# Designing a minibinder against ILDR2

The target is immunoglobulin-like domain containing receptor 2 (ILDR2).

Target sequence: MVEGLQVTVPDKKKVAMLFQPTVLRCHFSTSSHQPAVVQWKFKSYCQDRMGESLGMSSPRAQALSKRNLEWDPYLDCLDSRRTVRVVASKQGSTVTLGDFYRGREITIVHDADLQIGKLMWGDSGLYYCIITTPDDLEGKNEESVELLVLGE

Starting binder: SRMREILKELAELYKELGYSVNEEEFVKVFSGASKSNLEWMLRWIMINYPERKEEAERILKELEKQ

Modelled complex:
């Protein structure tokens, strides 16, 4: 059986402030009446060039970006070249945090919104809202939000 | 003030890059920011979003006048 699962994130990119809370919104709809599992995963920016590319005087990163506008050195790498962590999952009314996030004020509310309490350095990166239902759909069951944490 | 205007332009630049930004919160947080921190933010944009480099440079020049 193929059902119409749709996952939507209204803000594909978001600026948030260090030490302030934020909410990454995610909505989904499905024709299935079976319960869904909501999972949020974090993926850091790509590590193999991140420190070198983020240097304030890194003309190599500028040249690569200019020559290949479709290639993004922050986002276009294998998962082995980045940190990948489960942030939280929700099944029914139960929310479970990933191990790295134990002790942080993080939860999933409403449909699939990820609430993050006080943001910390290192929280910048990509957050994937992943919806799993018993009815598999060929296609996309996830959407991502880039969170850019800025601070004084 | 001129610094508040610069901060609003910086917040608007992030919005033009596609980021959802709470401008009031942004301006409040960065009202006391060092000039060097704001310069770092603009240079980060120039590196990561070269298609907006000219806009970032214009704001940086306005910042340098302060």
């Amino acid at each position: 059986m193929v059902e119409g699962l749709q996952v939507t994130v209204p803000d594909k990119k978001k600026v948030a402030m260090l030490f302030q809370p934020t909410v990454l919104r995610c909505h989904f709809s499905t024709s299935s009446h079976q319960p869904a599992v909501v999972q949020w995963k974090f993926k850091s920016y790509c590590q193999d060039r991140m420190g070198e590319s983020l240097g304030m005087s890194s003309p190599r990163a500028q040249a690569l970006s200019k020559r290949n506008l479709e290639w993004d050195p922050y986002l276009d790498c294998l998962d082995s070249r980045r940190t990948v962590r489960v942030v939280a999952s929700k099944q029914g009314s139960t929310v479970t945090l990933g191990d790295f996030y134990r002790g942080r004020e993080i939860t999933i509310v409403h449909d699939a919104d990820l609430q993050i309490g006080k943001l910390m350095w290192g929280d910048s990166g990509l957050y994937y809202c992943i919806i799993t239902t018993p009815d598999d759909l060929e296609g996309k069951n996830e959407e991502s939000v880039e969170l850019l944490v800025l601070g004084e | 003030s001129r610094m508040r205007e610069i901060l609003k332009e910086l917040a608007e630049l992030y919005k033009e890059l596609g980021y959802s930004v709470n401008e009031e919160e942004f301006v409040k947080v960065f009202s006391g920011a060092s000039k060097s921190n704001l310069e770092w933010m603009l240079r980060w944009i120039m590196i990561n979003y070269p298609e907006r480099k000219e806009e970032a440079e214009r704001i940086l020049k306005e910042l340098e006048k302060q």

All structures and binding effects here are computed predictions, with no experimental measurements behind them.

## The target's C-terminal end and strand edge

The first trial is F30->M, in binder helix 2, where the phenylalanine rests against target M17, L150 and G151. Should the binder carry this swap, its affinity is predicted to rise, so it becomes the parent, the design on which further swaps are made. Methionine keeps only the G151 contact, but binder Y49 gains a hydrogen bond to target K13 and the bonds to target E152 rearrange, so the benefit may be indirect.

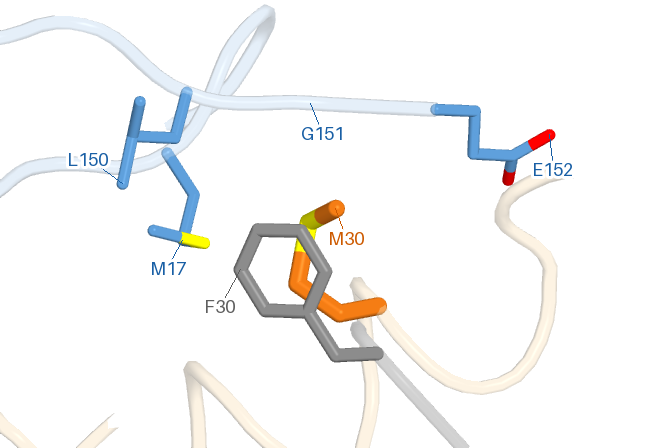
F30->M near target M17, L150, G151 and E152, with the old side chain gray, the new one orange and target residues blue. The close-ups each come from a single predicted structure, whose polar contacts are dashed; a bond that most other predictions lack is treated as absent in the text.

S20->E + A33->Y changes two binder loops. S20 touches target D11 and K14 and pairs its backbone with K13 and V15, while A33 meets target E152. The predicted verdict is strongly unfavorable, and the parent stays. No reliable binding arrangement emerges; repulsion from D11 or crowding by tyrosine could be responsible.

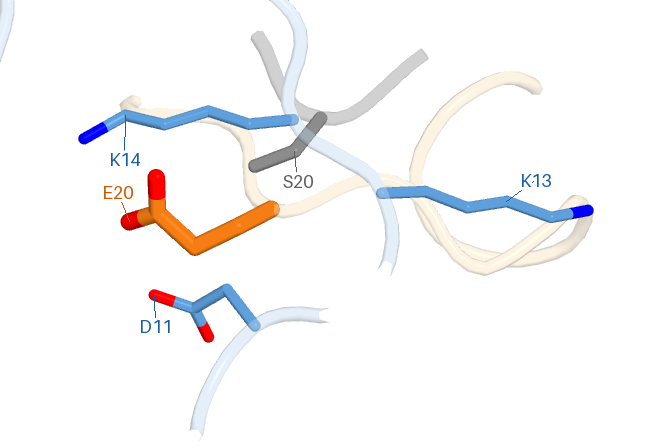
S20->E beside target D11, K13 and K14.

A33->I + E51->R replaces the alanine against target E152 and a glutamate with no lasting target contact. With both in place, the modelled binder plausibly binds far worse, and they are dropped. It cannot be placed with confidence. Position 33 may dislike bulk, though neither swap there comes alone.

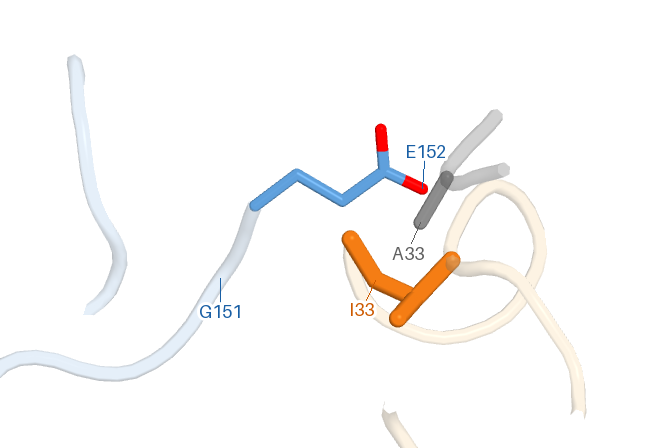
A33->I beside target G151 and E152.

S20->T + G32->K alters the backbone-paired serine and a glycine that grazes target E152. Predicted affinity is essentially unaltered, so the parent stands. Threonine preserves the pairing and adds a hydrogen bond to target D11, while lysine still only brushes E152.

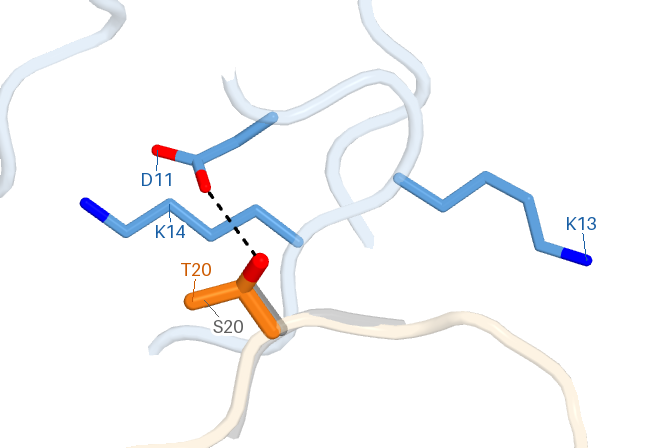
S20->T beside target D11, K13 and K14.

In Y19->H + I47->Y, the isoleucine has no stable target partner, whereas binder Y19 nestles among target K13, K14, V15, E146 and L148, hydrogen-bonding to E146. With this pair, affinity is expected to fall sharply, and neither is kept. The binder's position becomes uncertain, perhaps because histidine cannot fill the tyrosine's site.

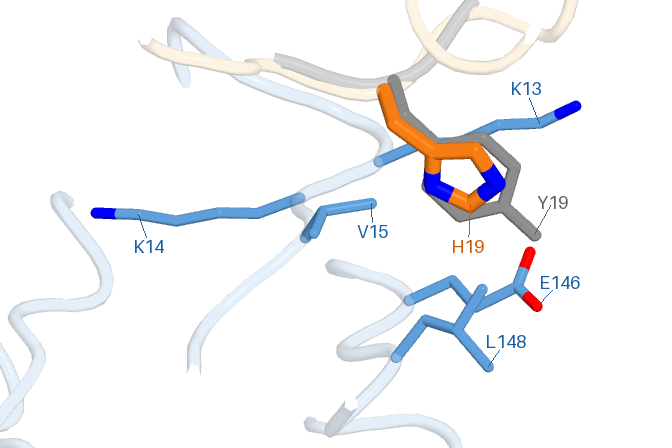
Y19->H, overlaid on the parent's pose, with target K13, V15, E146 and L148.

S20->T + I47->D revisits the serine beside target D11 and the unengaged isoleucine in binder helix 3. Here the computed verdict is favorable, and both swaps enter the parent. Threonine again bonds to D11, but aspartate finds no steady partner. Since threonine brought no net gain alongside G32->K, the aspartate may contribute, though the contacts do not show how.

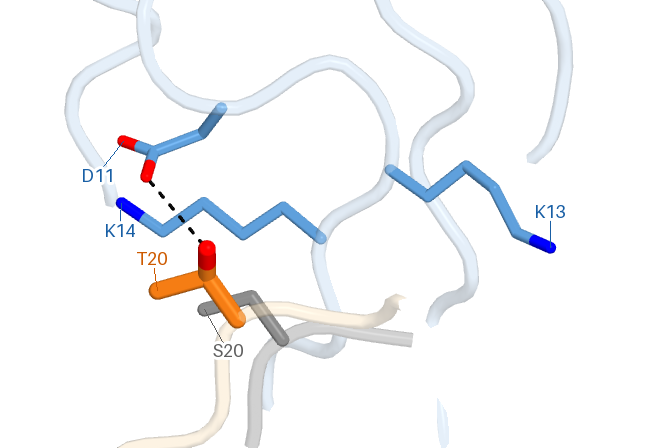
S20->T with target D11, K13 and K14.

## Around target M17, Y74 and E146

V29->E + N48->R replaces a valine lying on target M17 and an asparagine without a persistent contact. In the model, this binder plausibly binds far better, and it becomes the parent. Binder E29 touches target M17 and Q20, R48 forms salt bridges with target D72 and E146 while leaning on Y74, and binder D47 now hydrogen-bonds to that tyrosine. Arginine's reach and positive charge suit this acidic, aromatic patch, although either swap could contribute.

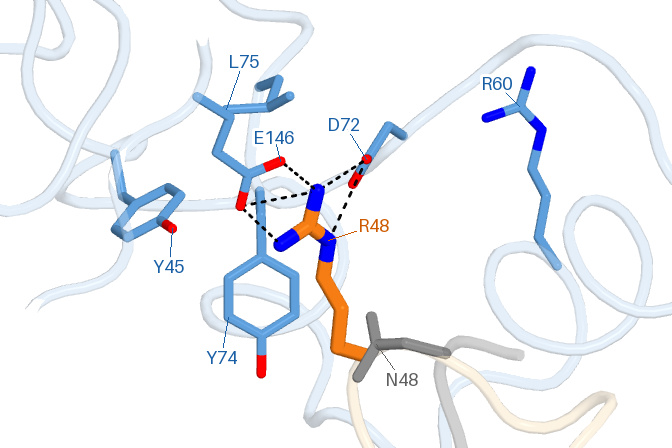
N48->R among target Y45, D72, Y74, L75 and E146.

Y19->Q removes the ring lodged between target K13, V15, E146 and L148. Predicted affinity is severely compromised, and the parent stays. No dependable complex forms in the model, suggesting that hydrogen-bonding ability cannot replace the ring's broad packing surface.

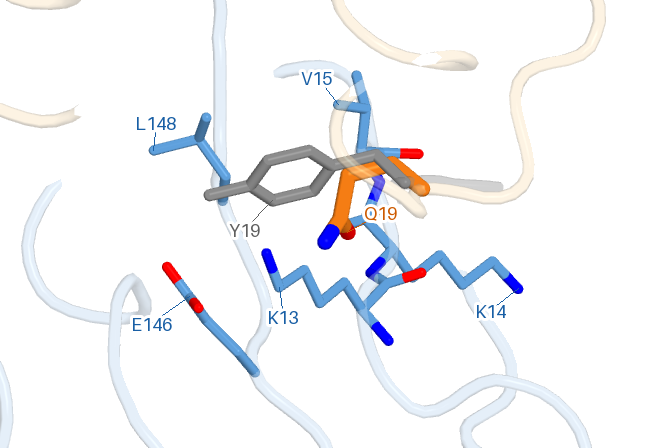
Y19->Q, overlaid on the parent's pose, with target K13, V15, E146 and L148.

N37->Y replaces a helix 3 asparagine that now hydrogen-bonds to the backbone of target G151. Should the binder carry it, affinity is expected to hold steady, so it is not adopted. Tyrosine keeps that bond and lies against target G151 and E152. Neighboring contacts are both gained and lost, and may cancel.

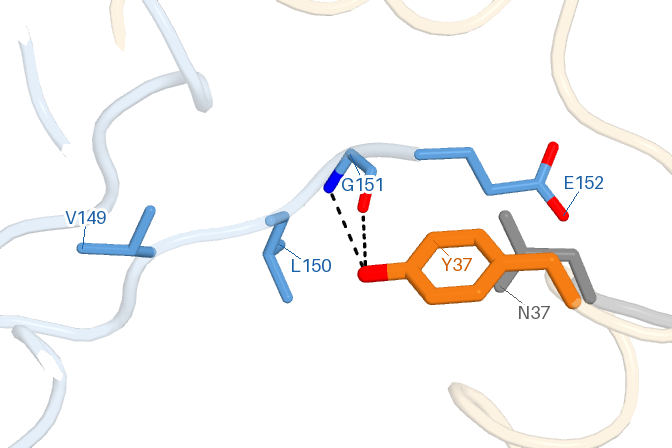
N37->Y beside target L150, G151 and E152.

In W44->T + D47->Y, the tryptophan covers target Y74 and L148, and the aspartate touches target M56 and bonds to Y74. The predicted verdict is neutral, leaving the parent unchanged. Threonine retains only Y74, while the new tyrosine meets target S53, P73 and Y74, possibly offsetting the lost packing.

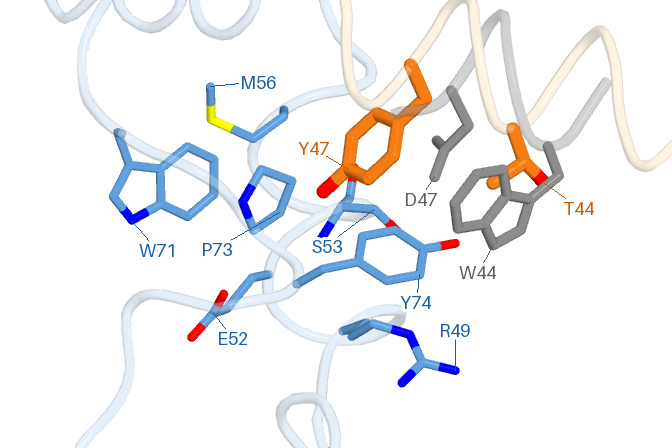
W44->T + D47->Y near target S53, M56, P73 and Y74.

E25->S shortens a helix 2 side chain resting on target M17. The modelled binder plausibly binds about the same, and E25 stays. Serine scarcely reaches M17, and binder E29 loses target Q20, so these contacts seem peripheral.

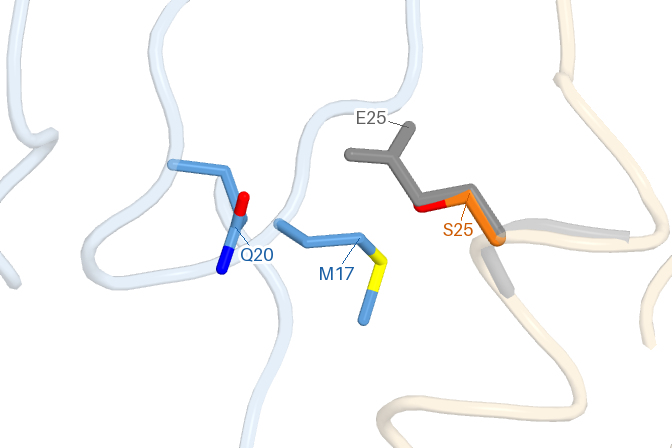
E25->S beside target M17 and Q20.

Y19->E puts an acid in place of the tyrosine that bonds to target E146 and contacts V15 and L148. Computed affinity is badly compromised, and the swap is discarded. The binder has no convincing placement. Losing the ring is the likely common cause at this position, perhaps compounded here by repulsion from E146.

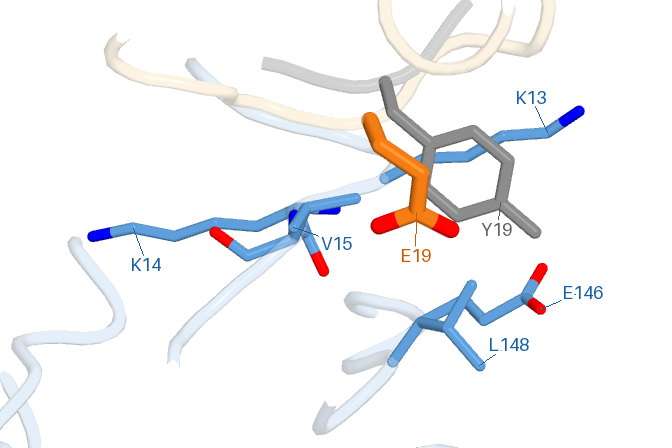
Y19->E, overlaid on the parent's pose, with target K13, V15, E146 and L148.

D47->S + Y49->R replaces the aspartate against target M56 and Y74 and the tyrosine bonded to target K13. Should the binder carry both, its predicted affinity falls, so the parent stands. Serine makes no lasting contact. The new arginine pairs with target D72 and E146, but binder R48 loses its bridge to D72, suggesting that the arginines compete.

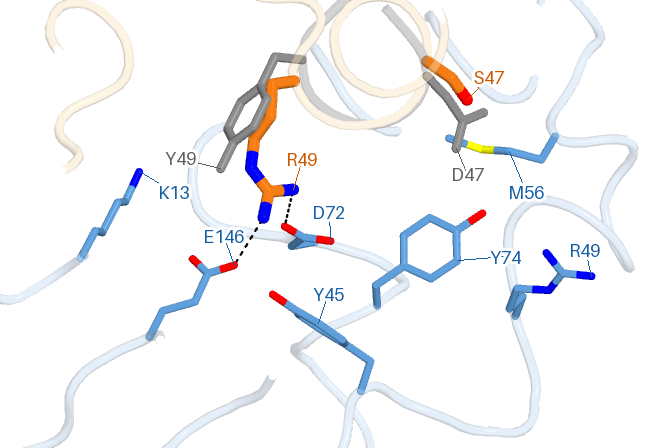
D47->S + Y49->R near target K13, M56, D72, Y74 and E146.

## The surface around target L150

M41->Y exchanges a helix 3 methionine that sits on target L150. The modelled verdict is neutral, and methionine remains. Tyrosine keeps that contact and adds a hydrogen bond to the backbone of target G151, which may merely repay the cost of displacing water.

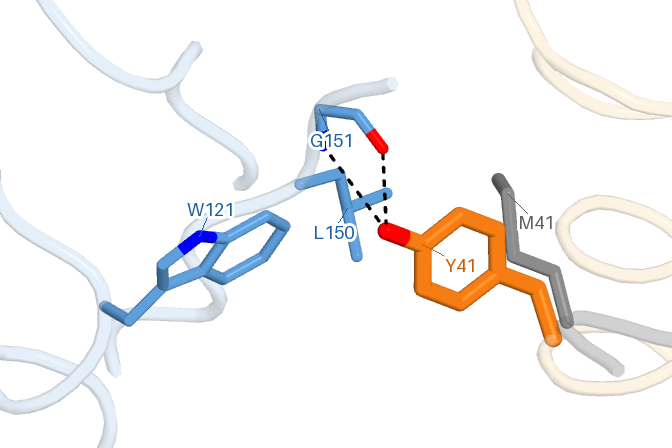
M41->Y beside target W121, L150 and G151.

F26->L + P50->V changes a phenylalanine spanning target M17 and L150 and a loop proline with no steady contact. The prediction is that this binder plausibly binds far worse, and it is set aside. It docks differently, with leucine against target F19 and W121. Lost aromatic packing or a loosened loop could underlie the move.

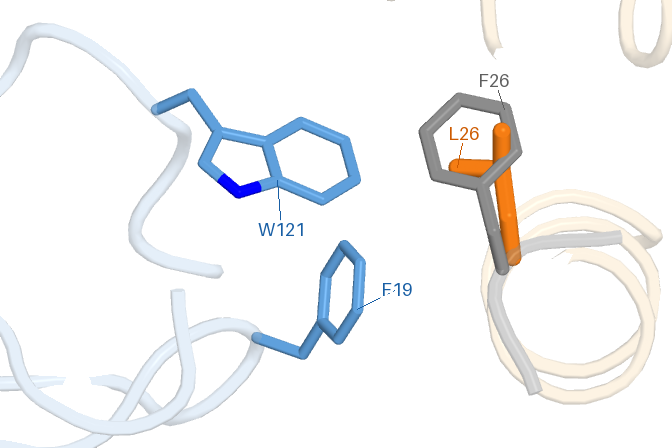
F26->L, with the parent overlaid on the new pose, near target F19 and W121.

## The end of binder helix 3 and the loops near target K13

D47->E lengthens the acid that touches target M56 and bonds to Y74. Expected affinity is about unaltered, so aspartate stays. Glutamate keeps the Y74 bond but leaves M56, consistent with a tolerant position.

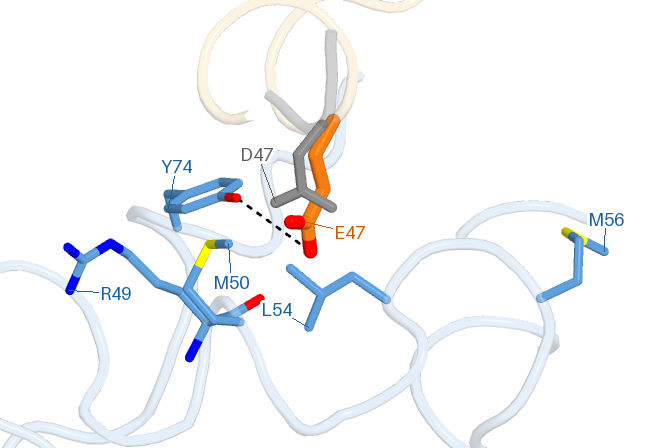
D47->E near target M56 and Y74.

T20->S + R48->N restores two starting residues, replacing the threonine bonded to target D11 and the arginine bridging target D72 and E146. With both, predicted affinity drops steeply, and the parent is retained. Backbone pairing survives, but the D11 bond and salt bridges vanish, and helix 3 largely releases target Y74. Arginine is the likelier cause, given the modest earlier results with threonine, but it is not tested alone.

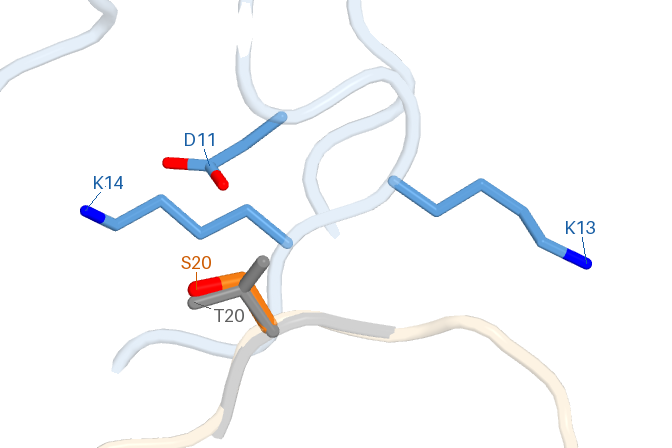
T20->S beside target D11, K13 and K14.

Y49->E replaces the loop tyrosine that hydrogen-bonds to target K13. The computed verdict is unfavorable, and the swap is dropped. Glutamate hardly reaches the lysine; losing the ring, or adding negative charge near target E146, may explain the cost.

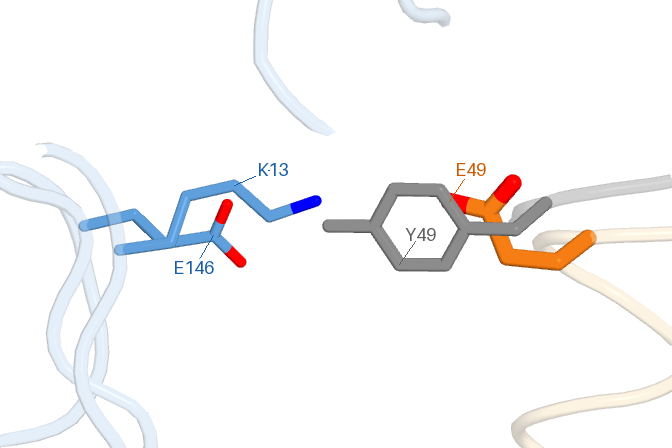
Y49->E beside target K13 and E146.

Y49->F removes only the hydroxyl from that same partner of target K13. As modelled, the binder plausibly binds about equally well, and the parent stays. Phenylalanine just skims K13, so the hydrogen bond appears dispensable when the ring remains.

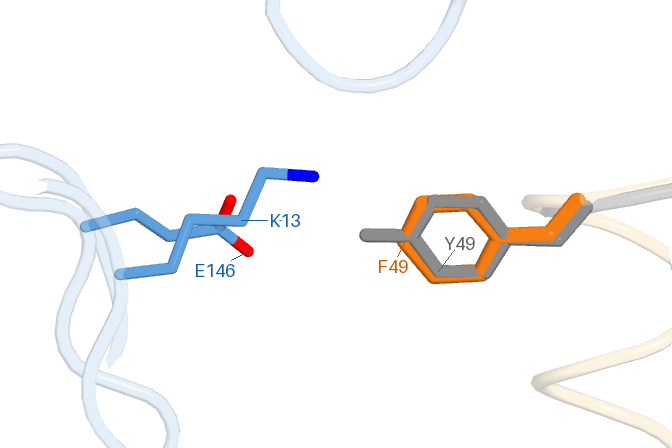
Y49->F beside target K13 and E146.

## The whole interface

The best design carries V29->E + F30->M + S20->T + I47->D + N48->R. It is predicted to bind far better than the start, with a confidently modelled interface.

Final binder: SRMREILKELAELYKELGYTVNEEEFVKEMSGASKSNLEWMLRWIMDRYPERKEEAERILKELEKQ

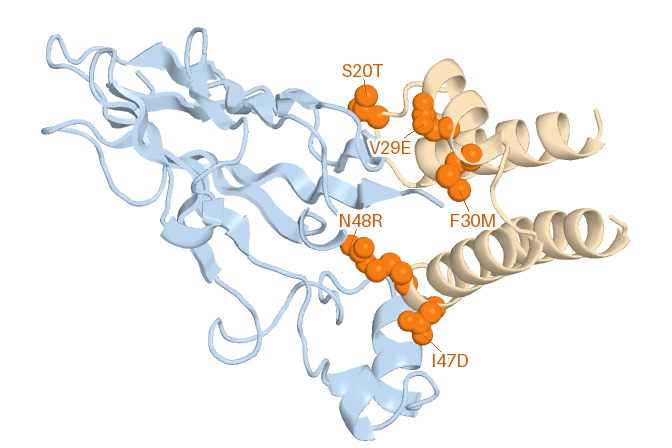
The final complex, with the target pale blue, the binder pale orange and side chains that differ from the start as orange spheres.

The predictions favor a tyrosine at binder position 19, packed among target K13, V15 and L148 and bonded to E146, with threonine or serine at 20 pairing its backbone with the target strand. They also favor arginine at 48, reaching target D72, E146 and Y74, although its gain arrives together with glutamate at 29. Binder Y14, F26, M30 and M41 cover the hydrophobic surface of target V15, M17, L148 and L150, with methionine preferred over phenylalanine at 30.

Binder positions 25, 37, 41 and 47 tolerate some change without predicted gain, and 49 accepts either tyrosine or phenylalanine. The predictions argue most clearly against histidine, glutamine or glutamate at 19, and against glutamate at 49. Less certainly, because the swaps come in pairs, they disfavor an acid at 20, bulk at 33, leucine at 26 and a second arginine beside R48.